# Side-chain swaps in an antibody Fv against a bacterial DUF6948 protein

The starting design was a 229-residue antibody Fv, modelled against a bacterial DUF6948 domain-containing protein, possibly a single domain of it. All structures and binding changes described here were computed, not measured.

Target sequence: MIGKTCIIRTNSAGVFLGTVKERKGKEVLLTDARRIWYWDGAATLSQLANEGTSKPGNCKFPAPVAEVLLTEAIEIIPATEAAIASIAAVPAWKK

Starting design: VH: QVQLQQPGAELVKPGASVKLSCKASGYDFTYSTMHWVKQRPGRGLEWIGRIITIFNLIAYNEKFKSKATLQVDKPSSTAYMQLSSLTSEDSAVYYCARVVYNRRPQFAYWGQGTTLTVSS VL: QAVVTQESALTTSPGETVTLTCRSSTGAVTTSNGPNWVQEKPDHLFTGLIGGTSNRIPGVPARFSGSLIGDKAALTITGGQTEDEAIYFCALRYGSVWVFGGGTKLTVL

In silico complex, binder last:
């Protein structure tokens, strides 16, 4: 997983796409991490990781952060090139 | 409207390097993917590589891995391709293209190309 | 590396339907190859037409359609017009890399 761009679900902090820099136990340090606050255009995180979104305009993904340490990761799904490019193309969600 | 501005021509000597630019406007450059394509007469189009801007993830055609280096400058909304150790085989028109993603990639917007001439 | 093959030239007339094809050296073209079609007009003017097999890019006239026919990707121009005289390239994706065909020169007489 180190060096791969993955979708990570956490126990209580939501979902992220980011590059795994470090792992230790349930802890995952991500670089260039983008929170997946709400997604549409994919049935599951598995589909999102394999195919991306068919409805990028309905997704709510804020601007990425340079690093985030996730303290309780519960699943880590490597994303395909197509999915990464699709998620990257979602406009920044901000208030 | 989406625009990709490239210099019209570059003239360089064999053995030198050149850095080709592609200035983007009319969309959010950070949330996009830029591709580079080479065109020689009678040779069609050759895909060189692409860069996914927000993640700085680069893929190359194996043929170009030691020839081309892709970069972006987010503040100026500019993509760059450096070509090294130039030979006459590098004389071509080089395009940048913005690929739009809605699950499926589309080569939707193209620059007008930079004509690179490598001449002794 | 995979080779993508297109007809080198086709001729049609205004109002006629013409189909351009795009073949992969590795086998049947599928939706996972994400077939794209791009038009080149004089002075290096490139315009995207179709991506993802059949998805028309916004602003492209409805006479352009994309499909899979047998083991090939296809671009169909229904009721072709004189301004459709151009070179048409297909592109197929193989993993993270793209391969373009040699292009089809369409002449409209």
């Amino acid at each position: 997983m180190i060096g791969k761009t993955c979708i990570i679900r956490t126990n209580s902090a939501g979902v992220f796409l980011g590059t795994v820099k470090e792992r230790k136990g349930k802890e995952v340090l991500l670089t260039d991490a983008r929170r997946i606050w709400y997604w549409d255009g994919a049935a599951t995180l598995s589909q999102l990781a394999n195919e991306g979104t068919s409805k990028p305009g309905n997704c709510k993904f804020p601007a990425p952060v340079a690093e985030v340490l996730l303290t309780e990761a519960i699943e880590i799904i490597p994303a395909t090139e197509a999915a990464i490019a699709s998620i990257a193309a979602v406009p920044a969600w901000k208030k | 409207q989406v625009q990709l501005q490239q210099p019209g021509a570059e003239l360089v000597k064999p053995g030198a390097s050149v850095k080709l630019s592609c200035k983007a406007s009319g969309y959010d450059f950070t949330y996009s993917t830029m591709h580079w394509v080479k065109q020689r007469p009678g040779r069609g189009l050759e895909w060189i590589g692409r860069i996914i801007t927000i993640f700085n993830l680069i893929a190359y055609n194996e043929k170009f891995k030691s020839k081309a280096t892709l970069q972006v400058d987010k503040p100026s909304s500019t993509a760059y391709m450096q070509l090294s150790s130039l030979t006459s085989e590098d004389s071509a028109v080089y395009y940048c293209a913005r690929v739009v993603y809605n699950r499926r990639p589309q080569f939707a917007y193209w620059g007008q190309g930079t004509t690179l001439t490598v001449s002794s | 590396q995979a080779v993508v093959t297109q007809e080198s030239a086709l001729t049609t007339s205004p109002g006629e339907t013409v189909t351009l094809t795009c073949r992969s050296s590795t086998g049947a073209v599928t939706t996972s190859n994400g077939p794209n079609w791009v038009q080149e007009k004089p002075d290096h003017l490139f315009t995207g037409l179709i991506g993802g097999t059949s998805n028309r890019i916004p602003g492209v006239p409805a006479r352009f359609s994309g499909s899979l026919i047998g083991d090939k990707a296809a671009l169909t121009i229904t009721g072709g017009q004189t301004e459709d005289e151009a070179i048409y390239f297909c592109a197929l994706r193989y993993g993270s890399v793209w391969v373009f065909g040699g292009g089809t020169k369409l002449t409209v007489l």

Residues are numbered sequentially along each chain, and binder residues are marked VH or VL.

The Fv sat against the target's helix spanning E81 to A89. In CDR-H2, VH I52, I54, F55 and L57 covered target I84, A85 and A88, with F55 also reaching target L17 and D32. VH Y31 lay against target R34, P64 and A92, and VH R50 formed a salt bridge with target E81. In CDR-H3, VH Y101 rested on target A85 and S86, while VH R103 paired with target E51. VL S96 touched target E81.

## 1. VH I54V

The first variant carried VH I54V, and predicted affinity for the target improved. In CDR-H2, isoleucine had touched target R34 and A88. Valine kept A88 and met P64 instead of R34, while VH L57 left target I84. The shorter side chain may have fitted this spot more easily while remaining nonpolar. The swap was kept.

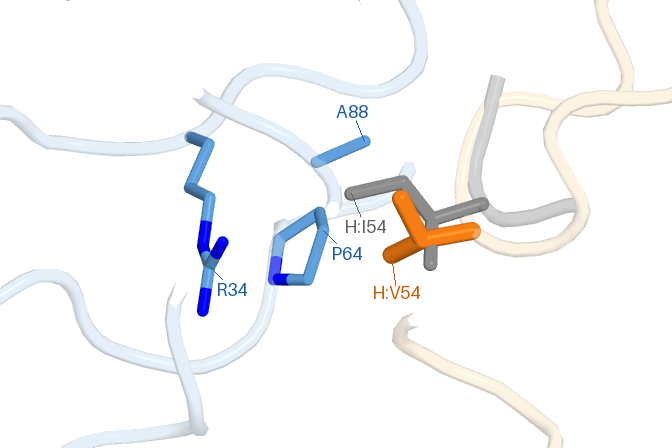
VH I54V beside target R34, P64 and A88, with the old side chain gray, the new one orange and target residues blue. Dashes in these pictures mark polar contacts in a single prediction; a bond that most other predictions lack is treated as absent in the text.

## 2. VH N102S

With VH N102S, predicted binding came out about equal to the best design so far. Both residues at this CDR-H3 position touched target P56. Serine added a backbone hydrogen bond with target S86, to no apparent benefit. Asparagine stayed.

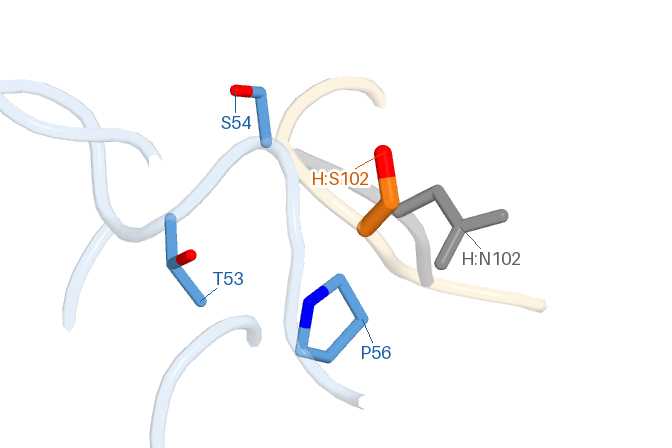
VH N102S near target T53, S54 and P56.

## 3. VH R103Q

Consider VH R103Q, which neither raised nor lowered the computed affinity. Arginine had formed a salt bridge with target E51 and hydrogen bonds to target S54 and the G41 backbone. Glutamine merely rested on S54. Exposed polar bonds compete with water, which may explain why these proved dispensable. The swap was not adopted.

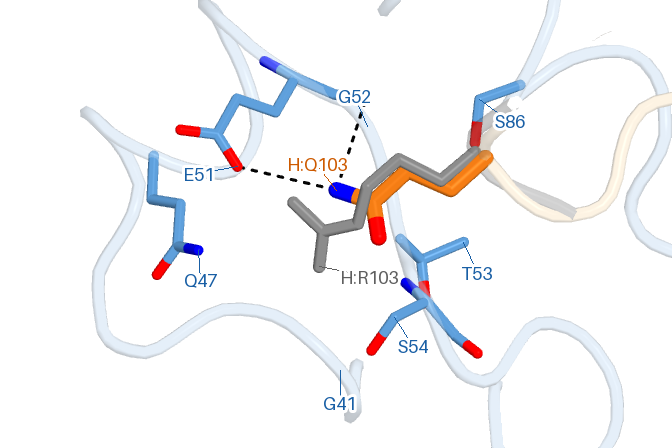
VH R103Q with target G41, E51, T53 and S54.

## 4. VH F55E

The next swap was VH F55E, and predicted affinity worsened sharply. Phenylalanine had nestled among target L17, R34, I84 and A88. The variant could not be placed reliably, so its contacts remained unknown. Burying a carboxylate in this largely nonpolar patch would probably be costly. Phenylalanine was retained.

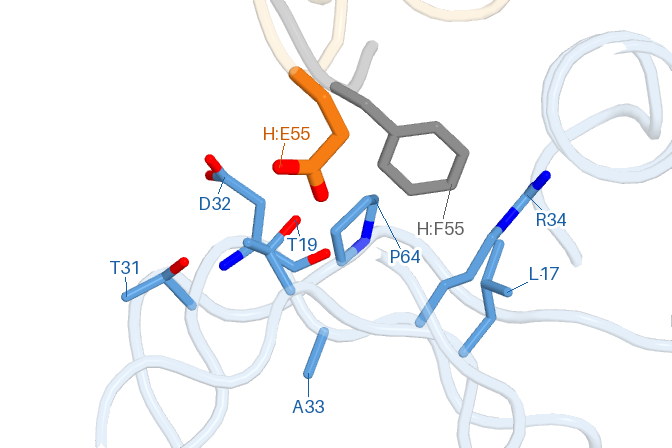
VH F55E, laid onto the earlier design's pose, near target L17, D32, R34 and P64.

## 5. VH F55I

With VH F55I, modelled binding was far weaker than for the best design so far. Isoleucine touched only target D32, abandoning the patch that the ring had covered. Together with the glutamate result, this suggested that the site needed the reach and flat face of a ring as well as hydrophobicity. The swap was discarded.

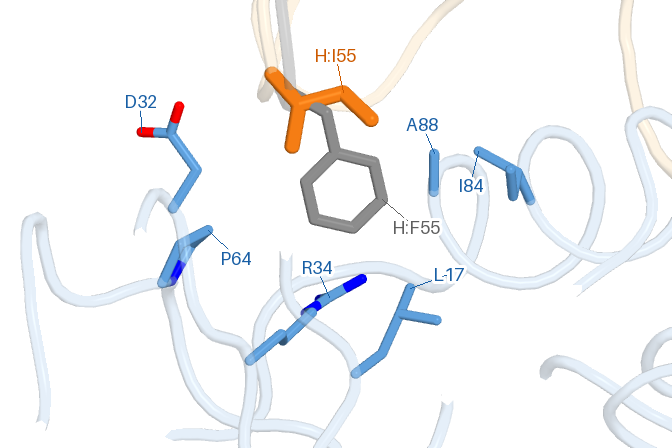
VH F55I among target L17, D32, R34, I84 and A88.

## 6. VH P105Y and VL R93L

Consider VH P105Y together with VL R93L, a pair that raised predicted affinity. The CDR-H3 proline had made no lasting contact, whereas tyrosine lay over target A82 and A85 and hydrogen-bonded to target E81. In CDR-L3, arginine had only grazed target A82, and leucine settled against E81.

Elsewhere, VH F55 gained target P64 and VH Y101 bonded to the target E51 backbone. VH I52 and Y101 left target A85, and VH R103 left target S54. Small alanines leave room for a ring on a helix face, so better coverage was a plausible cause, but neither swap was tested alone. Both were carried forward.

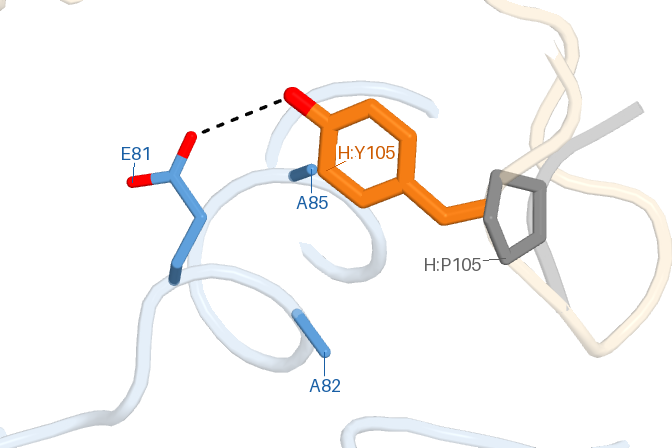
VH P105Y beside target E81, A82 and A85.

## 7. VH L57S

This variant introduced VH L57S, and computed affinity worsened. Leucine had been resting on T5, in a target strand, and serine made no persistent contact. The small polar side chain probably could not replace that nonpolar cover. Leucine stayed.

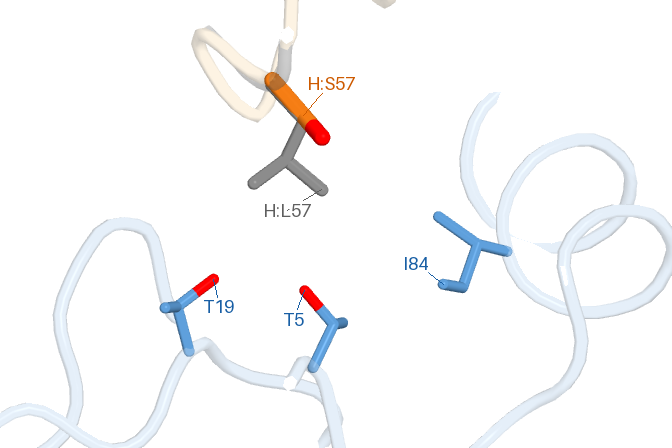
VH L57S near target T5, T19 and I84.

## 8. VH N102S

With VH N102S, now in the updated background, predicted binding was about equal to the best design so far. Asparagine no longer held a steady contact, and serine only brushed target S54 and P56. The position appeared peripheral and was left unchanged.

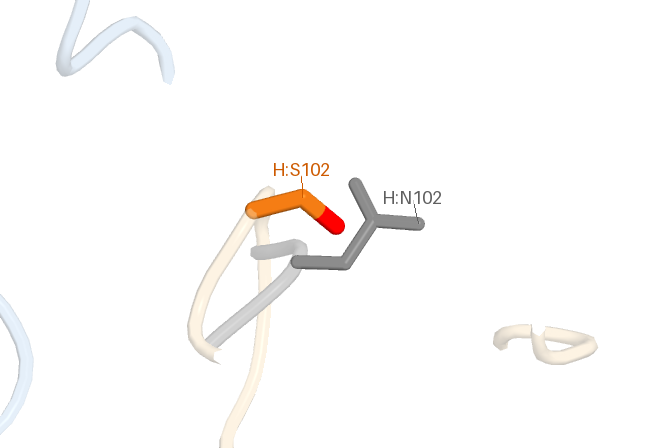
VH N102S, with no target residue close enough to be drawn.

## 9. VL G95N

Consider VL G95N, which lowered modelled affinity. The CDR-L3 glycine had skimmed target E81, and asparagine made no stable contact. VH I52 lost target I84, VH F55 lost target P64, and VH Y101 lost its bond to target E51, although VH Y101 and R103 regained target A85 and S54, respectively. Glycine permits unusual backbone angles, so a change in loop shape may have shifted the pose. Glycine was retained.

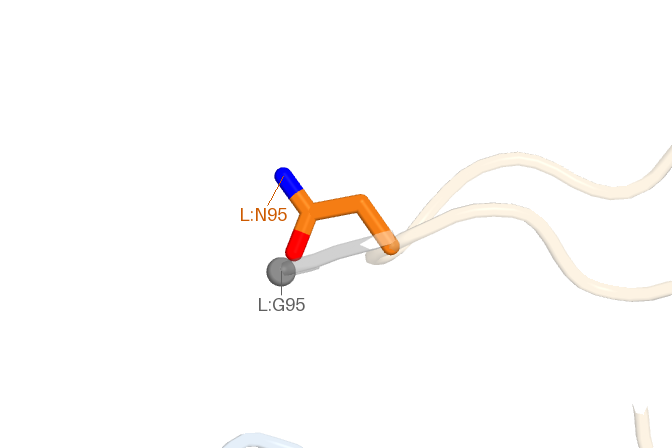
VL G95N, with no target residue close enough to be drawn.

## 10. VH Y31D

The swap VH Y31D came next, and predicted affinity worsened greatly. The CDR-H1 tyrosine had lain against target R34 and A92, while aspartate only grazed target A88 and A89. Despite some added CDR-H3 packing, the hydrogen bonds from VH Y101 and Y105 disappeared, as did the VL L93 contact with target E81.

Aspartate formed no salt bridge with target R34. That arginine seemed better served by a broad ring than by a short side chain of opposite charge. The swap was dropped.

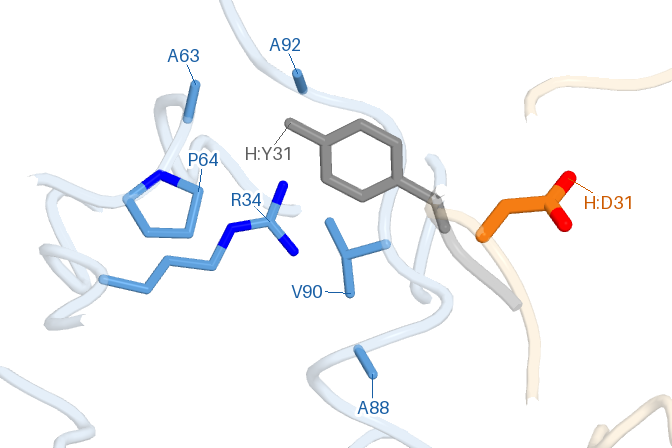
VH Y31D near target R34, P64, A88 and A92.

## 11. VH L57I

With VH L57I, computed binding came out far weaker than for the best design so far. Both isomers touched target T5, so the contacts did not explain the loss. Isoleucine branches closer to the backbone and may have strained CDR-H2. Leucine again stayed.

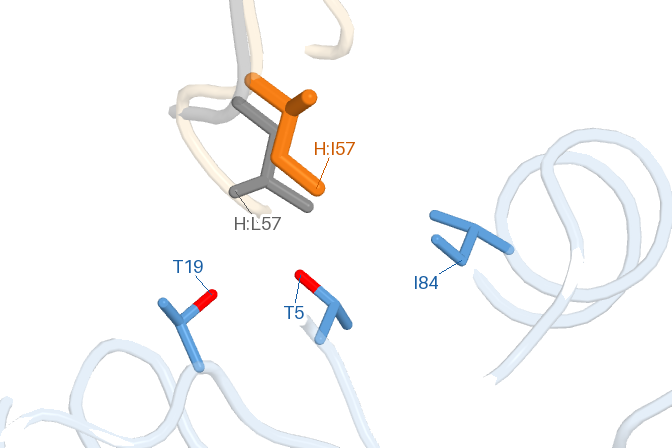
VH L57I near target T5, T19 and I84.

## 12. VH N56H

Consider VH N56H, which raised predicted affinity. Asparagine had made no sustained contact from this CDR-H2 position. Histidine hydrogen-bonded to D32 in a target loop, and VH R103 returned to target S54. The imidazole probably placed a donor where the carboxylate could reach it. This variant became the best design so far.

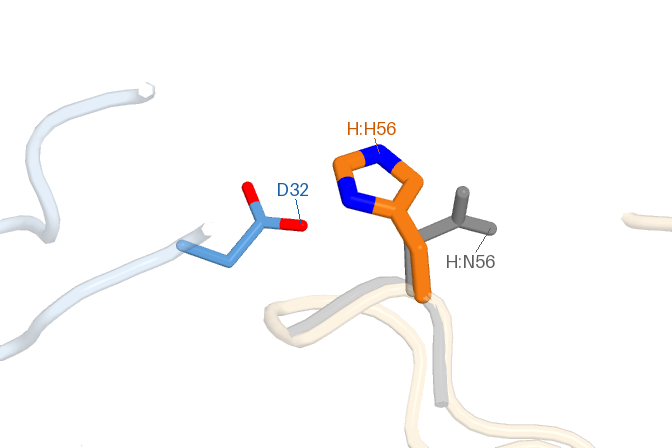
VH N56H beside target D32.

## 13. VH Y31F and VH T33Y

This variant combined VH Y31F with VH T33Y, and modelled affinity worsened markedly. Previously, VH Y31 had covered target R34 and A92, and VH T33 had just reached target A85. No trustworthy pose emerged for the variant. Losing the hydroxyl at position 31, crowding at position 33, or both could have been responsible. Neither swap was kept.

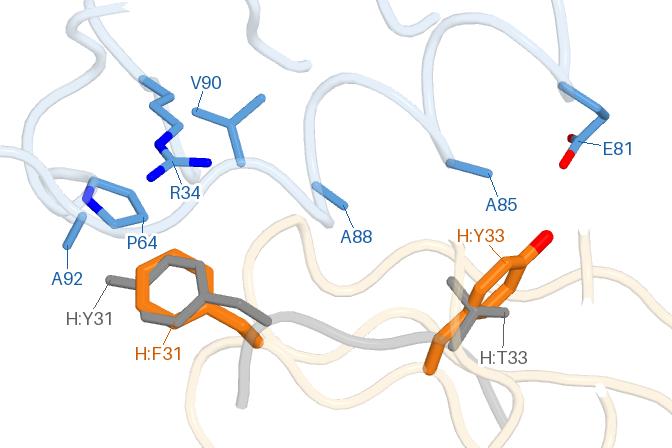
VH Y31F and T33Y with target R34, P64, A85 and A92.

## 14. VH T33S

With VH T33S, predicted binding was weaker than for the best design so far. Serine lost threonine's light touch on target A85. VH F55 gained target I87 and VH Y105 bonded to the target E81 backbone, but VH Y101 lost its hydrogen bond and VH R103 left target S54. Threonine's methyl group may have helped seat the neighbouring loops, and threonine was retained.

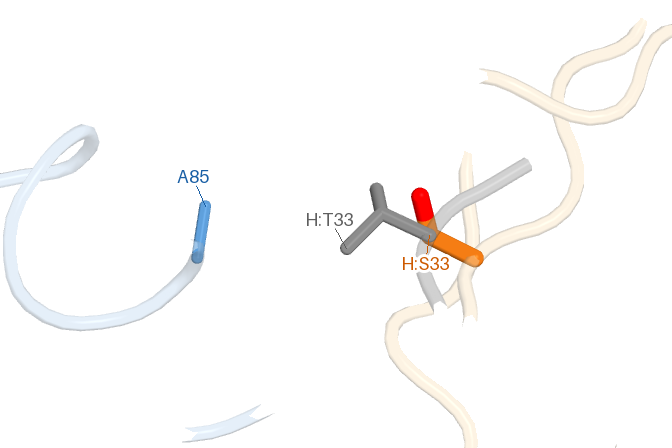
VH T33S beside target A85.

## 15. VH V54L and VH Y101N

Consider VH V54L with VH Y101N, which together lowered computed affinity. Leucine kept valine's contacts with target P64 and A88 and added R34, which VH Y31 lost. Asparagine gave up tyrosine's packing on target S86 and its bond to the E51 backbone, only skimming target A89. VH R103 recovered its salt bridge with target E51, without rescuing the variant. Either added bulk at 54 or the missing ring at 101 could have caused the decline. Both swaps were set aside.

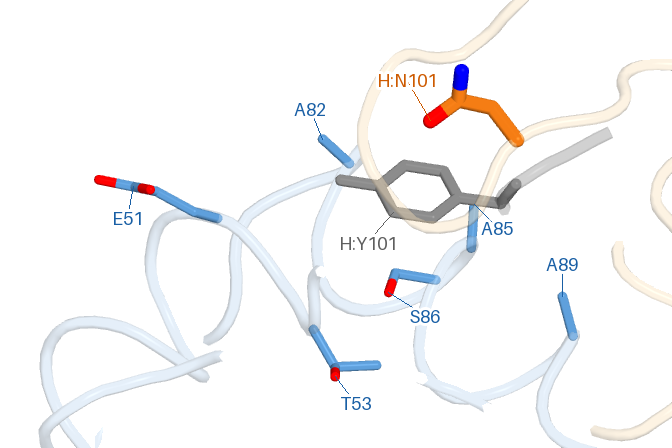
VH Y101N near target E51, A85, S86 and A89.

## The resulting design

The best design overall was variant 12, carrying VH I54V, N56H and P105Y with VL R93L. Its modelled interface was confident, and its predicted binding was far stronger than that of the starting design.

Final design: VH: QVQLQQPGAELVKPGASVKLSCKASGYDFTYSTMHWVKQRPGRGLEWIGRIITVFHLIAYNEKFKSKATLQVDKPSSTAYMQLSSLTSEDSAVYYCARVVYNRRYQFAYWGQGTTLTVSS VL: QAVVTQESALTTSPGETVTLTCRSSTGAVTTSNGPNWVQEKPDHLFTGLIGGTSNRIPGVPARFSGSLIGDKAALTITGGQTEDEAIYFCALLYGSVWVFGGGTKLTVL

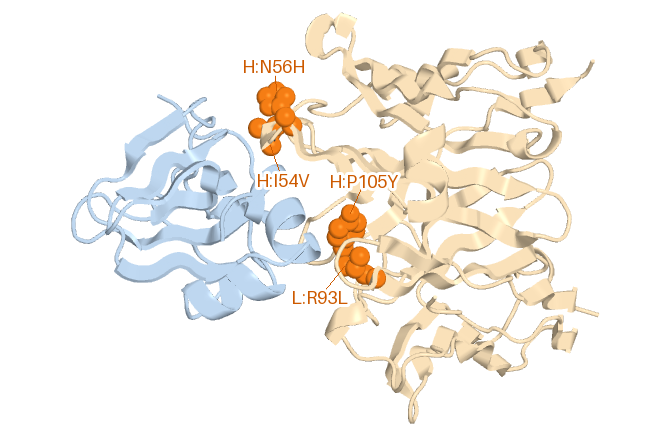
The whole final complex, with the target pale blue, the binder pale orange and side chains that differ from the start as orange spheres.

## What the target wants from a binder

The predictions favored aromatic rings at the main contact sites: VH F55 in the patch around target L17, I84 and A88, and VH Y31 against target R34 and A92. Around them, they preferred compact valine at VH 54, leucine at VH 57, and histidine at VH 56 as a hydrogen-bond partner for target D32.

Along the helix, they favored VH Y105 and VL L93 as a pair around target E81, which also kept its salt bridge with VH R50. VH Y101 was worth retaining, though it was never changed alone. The tested swaps at VH 102 and 103 made little difference.

The predictions argued against replacing the rings at VH 31 or 55 with acids, using isoleucine at VH 55 or 57, shrinking VH 33 or 57 to serine, and putting asparagine in place of VL G95. Overall, they favored well-fitted nonpolar surfaces, supported by polar partners for target D32 and E81.